Shaping a minibinder against a winged helix-turn-helix regulator

The surface this binder covers is mostly helical: a hydrophobic patch bordered by charged and polar side chains. It belongs to a winged helix-turn-helix transcriptional regulator from Eubacteriales.

Target sequence: MEEVMDQISGKWKMRILFMVGAHGTLRYGELRKLLDGVTHKMLSNQLKELAADGLVERIDYNEVPPRVEYRLTPNGEALMPIFDDIQRYIRDHACNDCCGGGAKHACCE

Starting minibinder, 70 residues: MSKAEKERRAERMAREAEERIKRRLERWLEERSEGASEGERERLRRIVRRLMKSMYPYLVELFMEVFERQ

The predicted pose of the binder on its target:
Amino acid sequence: MEEVMDQISGKWKMRILFMVGAHGTLRYGELRKLLDGVTHKMLSNQLKELAADGLVERIDYNEVPPRVEYRLTPNGEALMPIFDDIQRYIRDHACNDCCGGGAKHACCE
Amino acid sequence: MSKAEKERRAERMAREAEERIKRRLERWLEERSEGASEGERERLRRIVRRLMKSMYPYLVELFMEVFERQ
Repeated sequence: MEEVMDQISGKWKMRILFMVGAHGTLRYGELRKLLDGVTHKMLSNQLKELAADGLVERIDYNEVPPRVEYRLTPNGEALMPIFDDIQRYIRDHACNDCCGGGAKHACCE
Repeated sequence: MSKAEKERRAERMAREAEERIKRRLERWLEERSEGASEGERERLRRIVRRLMKSMYPYLVELFMEVFERQ
């Protein structure tokens, strides 16, 4: 289904935005290493779409051998508080939610 | 925790987190739309709509990764 493929690509877009924002600027190979399981085709396509959306800036230094880097635009930077909230939610709820105080046991409710 | 239990917990946490994160996206849209042209506002709306569509599956996958590390 086209909607399923849109959701898969959207998940990679959010992972890319977070990694680029957290690191400031990244080369393609660095980003690929950070994104376990991403294929070259998927990563390349998602970066093109994020640039077209105006969330990521592709910086081509016009060198030989080629040097290309990625960073967030101002609109992309403004999304970072959302990712900060997700990380905070994970810290606050992943282990403590069920047990009320940090026992090793995985929480069940 | 079994795989099925991890999935149930990840889905529950994703549902609980999703509404909060969607409100943050709505705030982002409002803030980035201040003083923007109508064309820019429509572009921003399309971005938010796309991100909201993928928010739940993104969160489920993220929480599954957390639980698998434990």

Every structure and binding outcome here is a prediction, with no experimental measurement behind it.

Each variant is built on, and compared with, the template, meaning the best design so far. Only mutations from an improved variant carry forward. Mutated positions always belong to the binder, and the partners they touch to the target.

1. Binder Glu16 hydrogen-bonds to target Tyr89, and Glu61 forms a salt bridge with Lys11. What do p.Glu16Asp and p.Glu61Lys mean for binding? Reduced binding is predicted. Asp16 hardly reaches Tyr89, while Lys61 loses the bridge and sits beside positively charged Arg15. Repulsion is a likely cause, though either mutation could contribute.

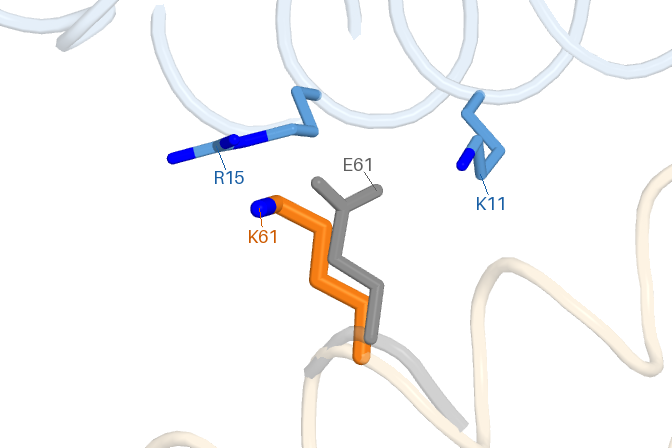
The p.Glu61Lys site, with the old side chain gray, the new one orange, and target Lys11 and Arg15 blue. Throughout, dashed lines are the polar contacts of just the one model drawn; the description keeps to bonds found in a majority of the models.

2. Binder Tyr58 rests against Lys11 and Met14. Suppose p.Tyr58His were present: would this be a poorer binder? Yes, a far poorer one, as modelled. Histidine keeps both neighbours, but binder Leu59 loses Ile86 and Glu65 loses its bridge to Arg15, despite gains elsewhere. The smaller, more polar ring probably fills this site less well.

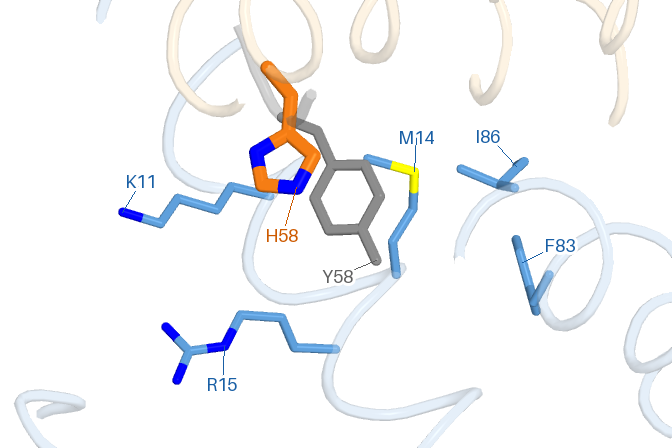
The p.Tyr58His site among target Lys11, Met14, Arg15, Phe83 and Ile86.

3. Binder Arg32 hydrogen-bonds to Asn75 and lies against it and Ala78. Could p.Arg32Tyr weaken the interaction? Yes, severely, by prediction. The variant cannot be placed reliably on the target. Perhaps a rigid ring cannot reproduce arginine's flexible reach and hydrogen bonding.

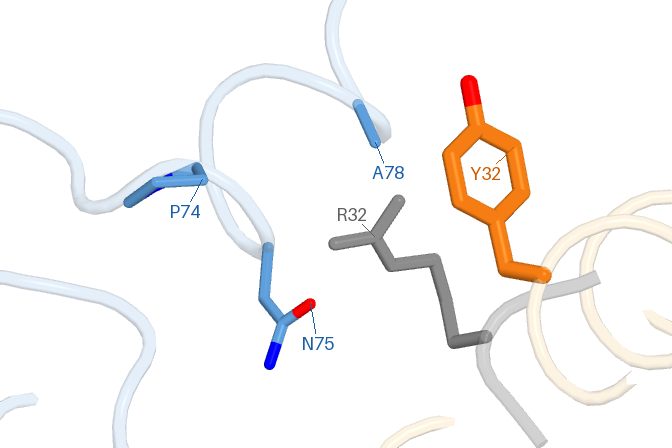
The p.Arg32Tyr site beside target Pro74, Asn75 and Ala78.

4. Binder Arg43 hydrogen-bonds to the backbone of Asp53, while Arg50 pairs with that aspartate's charge, close to target Lys13. How would you sum up p.Arg43Phe with p.Arg50Lys? Predicted binding is essentially unaltered, and the template stays. Phe43 leans on Asp53 and Lys50 keeps the salt bridge without crowding Lys13, which may offset the lost hydrogen bond.

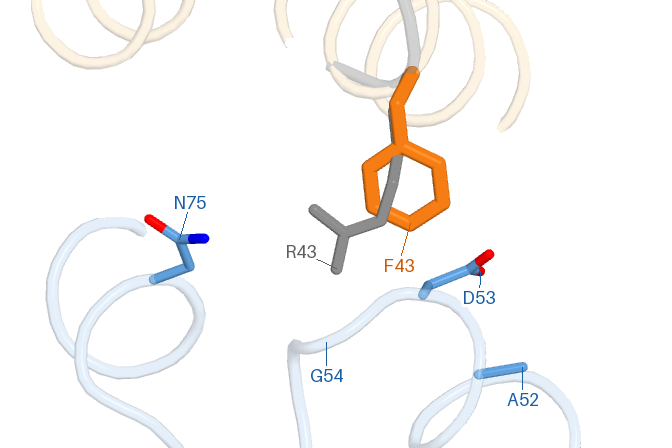
The p.Arg43Phe site near target Ala52, Asp53, Gly54 and Asn75.

5. Return to Glu16 and Glu61, the partners of target Tyr89 and Lys11. With p.Glu16Gly and p.Glu61Asp, would the binder be poorer? No, it is expected to be about as good. Gly16 largely leaves Tyr89, but the binder backbone at Met13 and Ala17 now hydrogen-bonds to it, and Asp61 still bridges to Lys11. This suggests that charge reversal is the first variant's main problem.

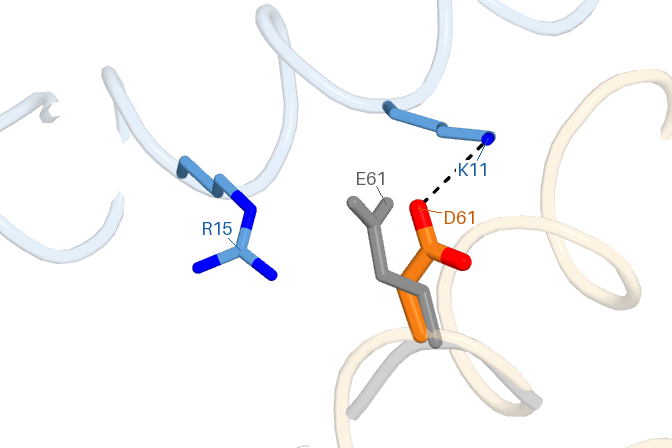
The p.Glu61Asp site with target Lys11 and Arg15.

6. Binder Val66 touches Ile90. Could p.Val66Tyr loosen the complex? Unlikely; computed binding stays similar. Tyrosine reaches both Ile90 and Ala94, so there seems to be room for a ring here, but little reward.

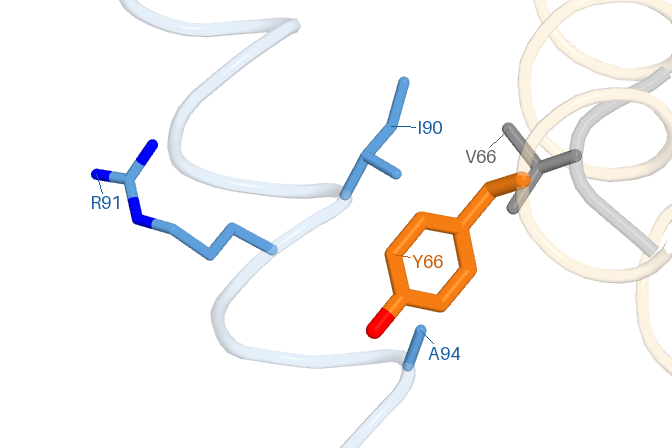
The p.Val66Tyr site beside target Ile90, Arg91 and Ala94.

7. Binder Trp28 covers Asn75, Ala78 and Leu79 and hydrogen-bonds to the Asn75 backbone; Phe67 touches Ala94. What is the consequence of p.Trp28Gln with p.Phe67Tyr? Predicted binding falls sharply. Gln28 contacts only Ile82, whereas Tyr67 retains Ala94. Losing the broad indole ring is the likelier cause, though the pair does not isolate it.

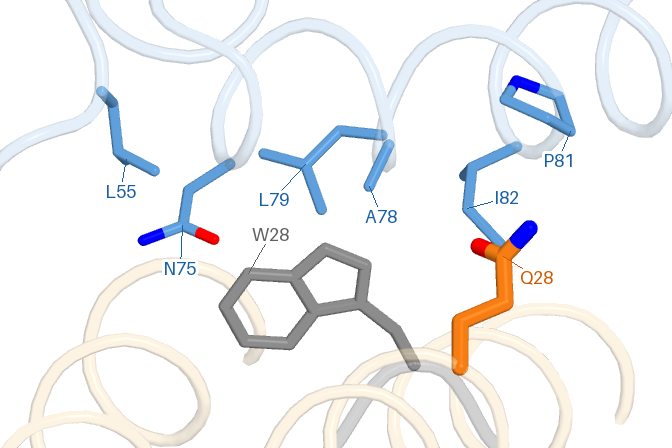
The p.Trp28Gln site among target Leu55, Asn75, Ala78, Leu79 and Ile82.

8. Binder Leu25 meets Ile82, and Arg32 holds Asn75 and Ala78. Suppose we have p.Leu25Tyr and p.Arg32Lys: is the binder poorer? Yes, much poorer in the prediction, with no trustworthy arrangement of the complex. Tyrosine may crowd its site, and lysine may be unable to replace arginine's hydrogen bonding, but their effects cannot be separated.

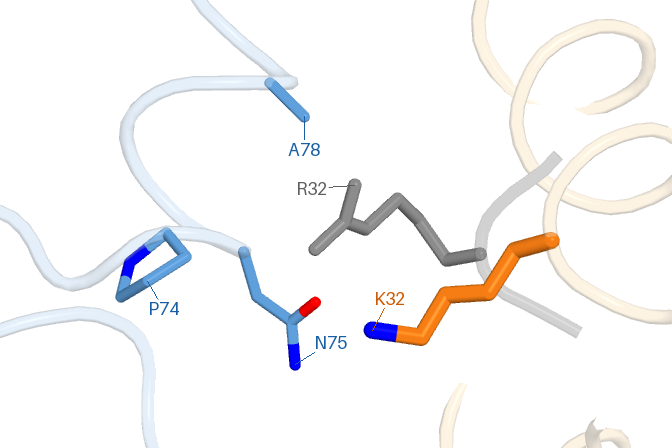
The p.Arg32Lys site, laid onto the template's pose, with target Pro74, Asn75 and Ala78.

9. Binder Met52 has no consistent target partner, while Ser54 lies against Gln7 and Gly10. Could p.Met52Ala and p.Ser54Ala weaken the interaction? Unlikely; they are predicted to strengthen it, and both enter the template. Ala54 touches Gly10, Ala52 stays out of contact, and binder Leu62 loses Ile90. These contacts do not explain the gain; alanine's preference for helices might.

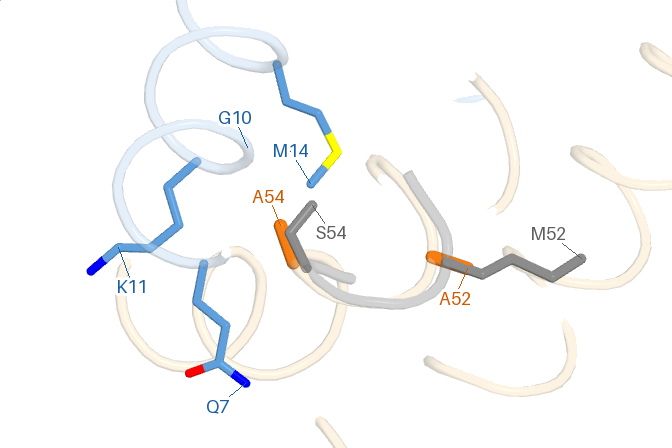
The p.Ser54Ala and p.Met52Ala sites with target Gln7, Gly10, Lys11 and Met14.

10. In this template, Ile47 touches Asp53, and Pro57 touches Gln7 and Lys11. What do p.Ile47Val and p.Pro57Ala do to binding? They enhance it, as modelled, and both are kept. Val47 retains Asp53 and Ala57 retains Gln7, while binder Leu51 gains Leu55 and Leu79, and Ala54 gains Met14. Replacing a proline may let the second helix settle better, though valine could also contribute.

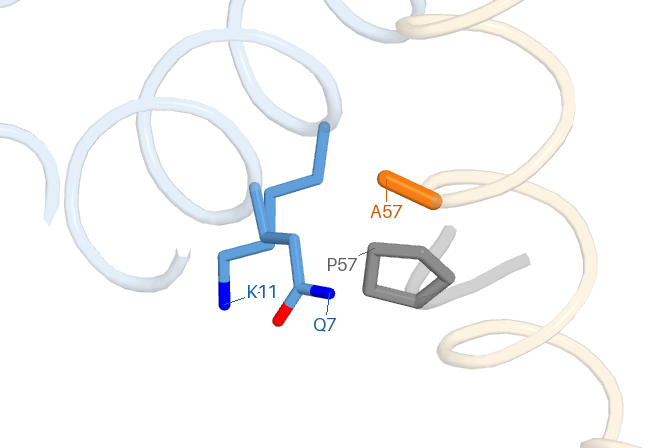
The p.Pro57Ala site beside target Gln7 and Lys11.

11. Binder Arg43 bonds to the Asp53 backbone, and Leu59 nestles against Ile86 and Ile90. Would p.Arg43Val with p.Leu59Ser make a poorer binder? Yes, that is the prediction. Val43 has no lasting contact, and Ser59 only grazes the isoleucines. Since an earlier variant tolerates losing Arg43, suspicion falls on the small, polar serine facing a hydrophobic surface.

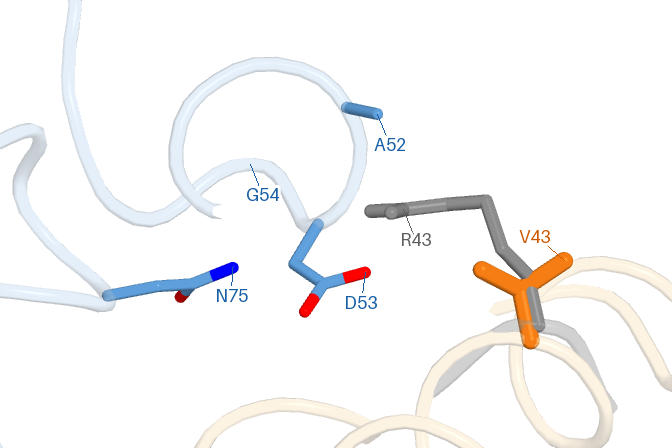
The p.Arg43Val site near target Ala52, Asp53, Gly54 and Asn75.

12. Binder Leu25 contacts Ile82, and Phe63 spans Tyr89, Ile90 and His93. Could p.Leu25Glu and p.Phe63Ile weaken binding? Yes, the computed loss is large. Glu25 scarcely meets Ile82, and Ile63 keeps only Ile90. Both plausibly reduce hydrophobic coverage, one by adding charge and the other by removing a ring.

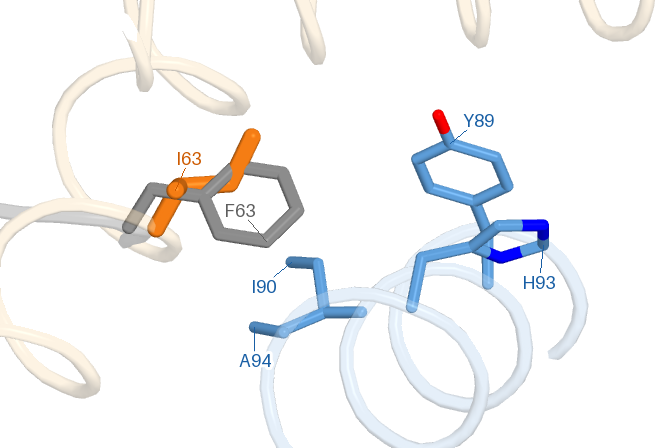
The p.Phe63Ile site among target Tyr89, Ile90, His93 and Ala94.

13. Binder Ile21 sits against Ile86, while Phe67 has no regular partner in this template. What follows from p.Ile21Tyr with p.Phe67His? Weaker binding is expected. Tyr21 still meets Ile86 and His67 stays disengaged, but binder Leu25 and Met55 lose Ile82. The bulky tyrosine may disturb its neighbours, although histidine's share is unknown.

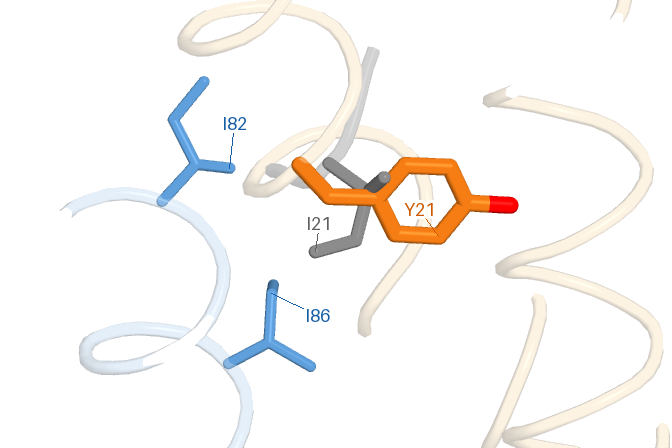
The p.Ile21Tyr site with target Ile82 and Ile86.

14. Consider Leu25 again, against target Ile82. Suppose p.Leu25Phe stands alone: is the binder poorer? Yes, by prediction. Phe25 reaches Leu79 as well as Ile82, but binder Leu51 loses Leu55 and Leu79, and Ala54 loses Met14. The larger ring seems to gain its contact at the second helix's expense.

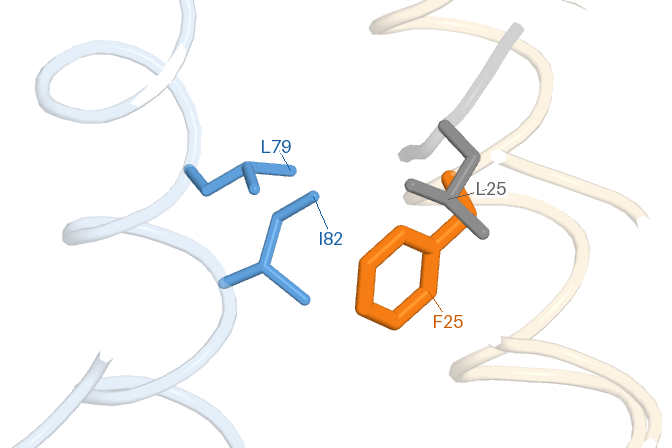
The p.Leu25Phe site beside target Leu79 and Ile82.

15. Binder Leu59 touches Ile86 and Ile90. Could p.Leu59Ile weaken the interaction? Unlikely; modelled binding strengthens, and this variant becomes the template. Ile59 keeps only Ile86, but binder Met55 gains Ile86 and Met13 settles against Tyr89. Unlike serine, isoleucine stays hydrophobic, and its different branching may improve the surrounding fit.

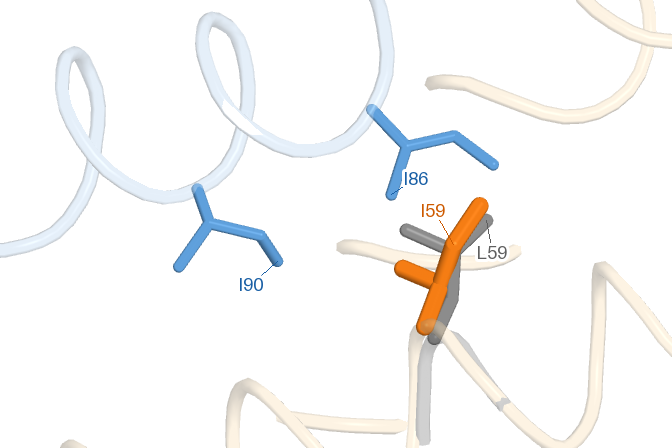
The p.Leu59Ile site with target Ile86 and Ile90.

16. Binder Arg32 still engages Asn75 and Ala78, and Val66 now touches Ala94. What is the net effect of p.Arg32Gln and p.Val66Ile? Predicted binding is reduced. Ile66 retains Ala94, while Gln32 touches Asn75 but loses the hydrogen bond and Ala78. Given the earlier tolerance at position 66, losing arginine is the likelier cause.

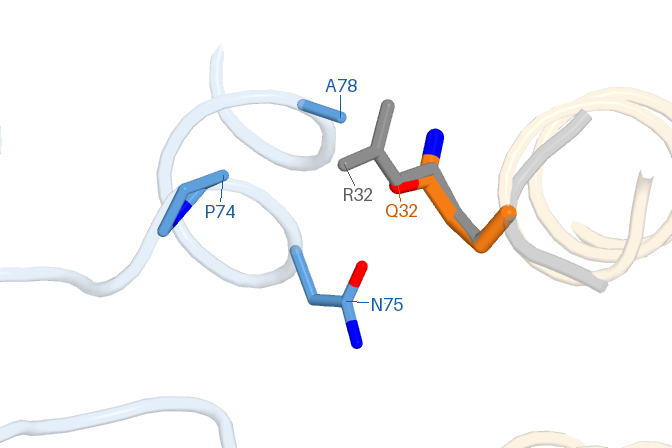
The p.Arg32Gln site near target Pro74, Asn75 and Ala78.

The best design overall is variant 15, carrying p.Ile47Val, p.Met52Ala, p.Ser54Ala, p.Pro57Ala and p.Leu59Ile. It is predicted to bind far better than the starting design, with a confidently modelled interface.

Final sequence: MSKAEKERRAERMAREAEERIKRRLERWLEERSEGASEGERERLRRVVRRLAKAMYAYIVELFMEVFERQ

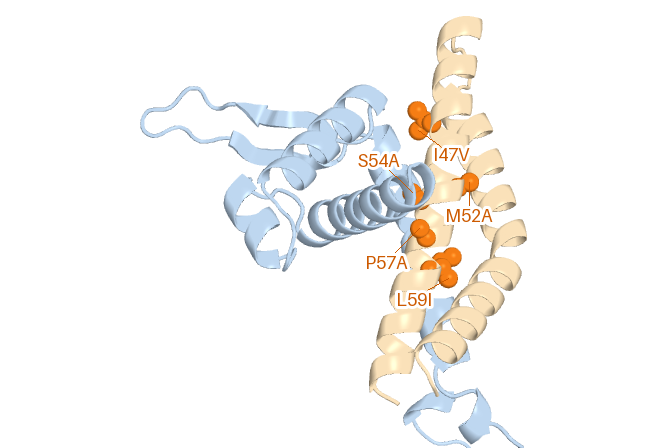
The final complex, with the target pale blue, the binder pale orange, and side chains that differ from the start as orange spheres.

What, then, does this target want? The predictions favor medium-sized aliphatic side chains at binder positions 21, 25 and 59, against target Ile82 and Ile86, with binder Leu51 and Met55 extending the hydrophobic face. Around these they favor large aromatics: Trp28 over target Asn75, Ala78 and Leu79; Tyr58 by Met14; and Phe63 across Tyr89, Ile90 and His93. At the edges, they favor Arg32 for target Asn75 and an acid at position 61 for Lys11 and Arg15. Alanines at binder positions 52, 54 and 57 do well in combination with Val47, while positions 16, 43 and 66 appear more forgiving.

The predictions argue against rings at 21 or 25, polar side chains at 25 or 59, positive charge at 61, replacing Arg32, and shrinking the three aromatics, though several of these warnings rest on paired mutations.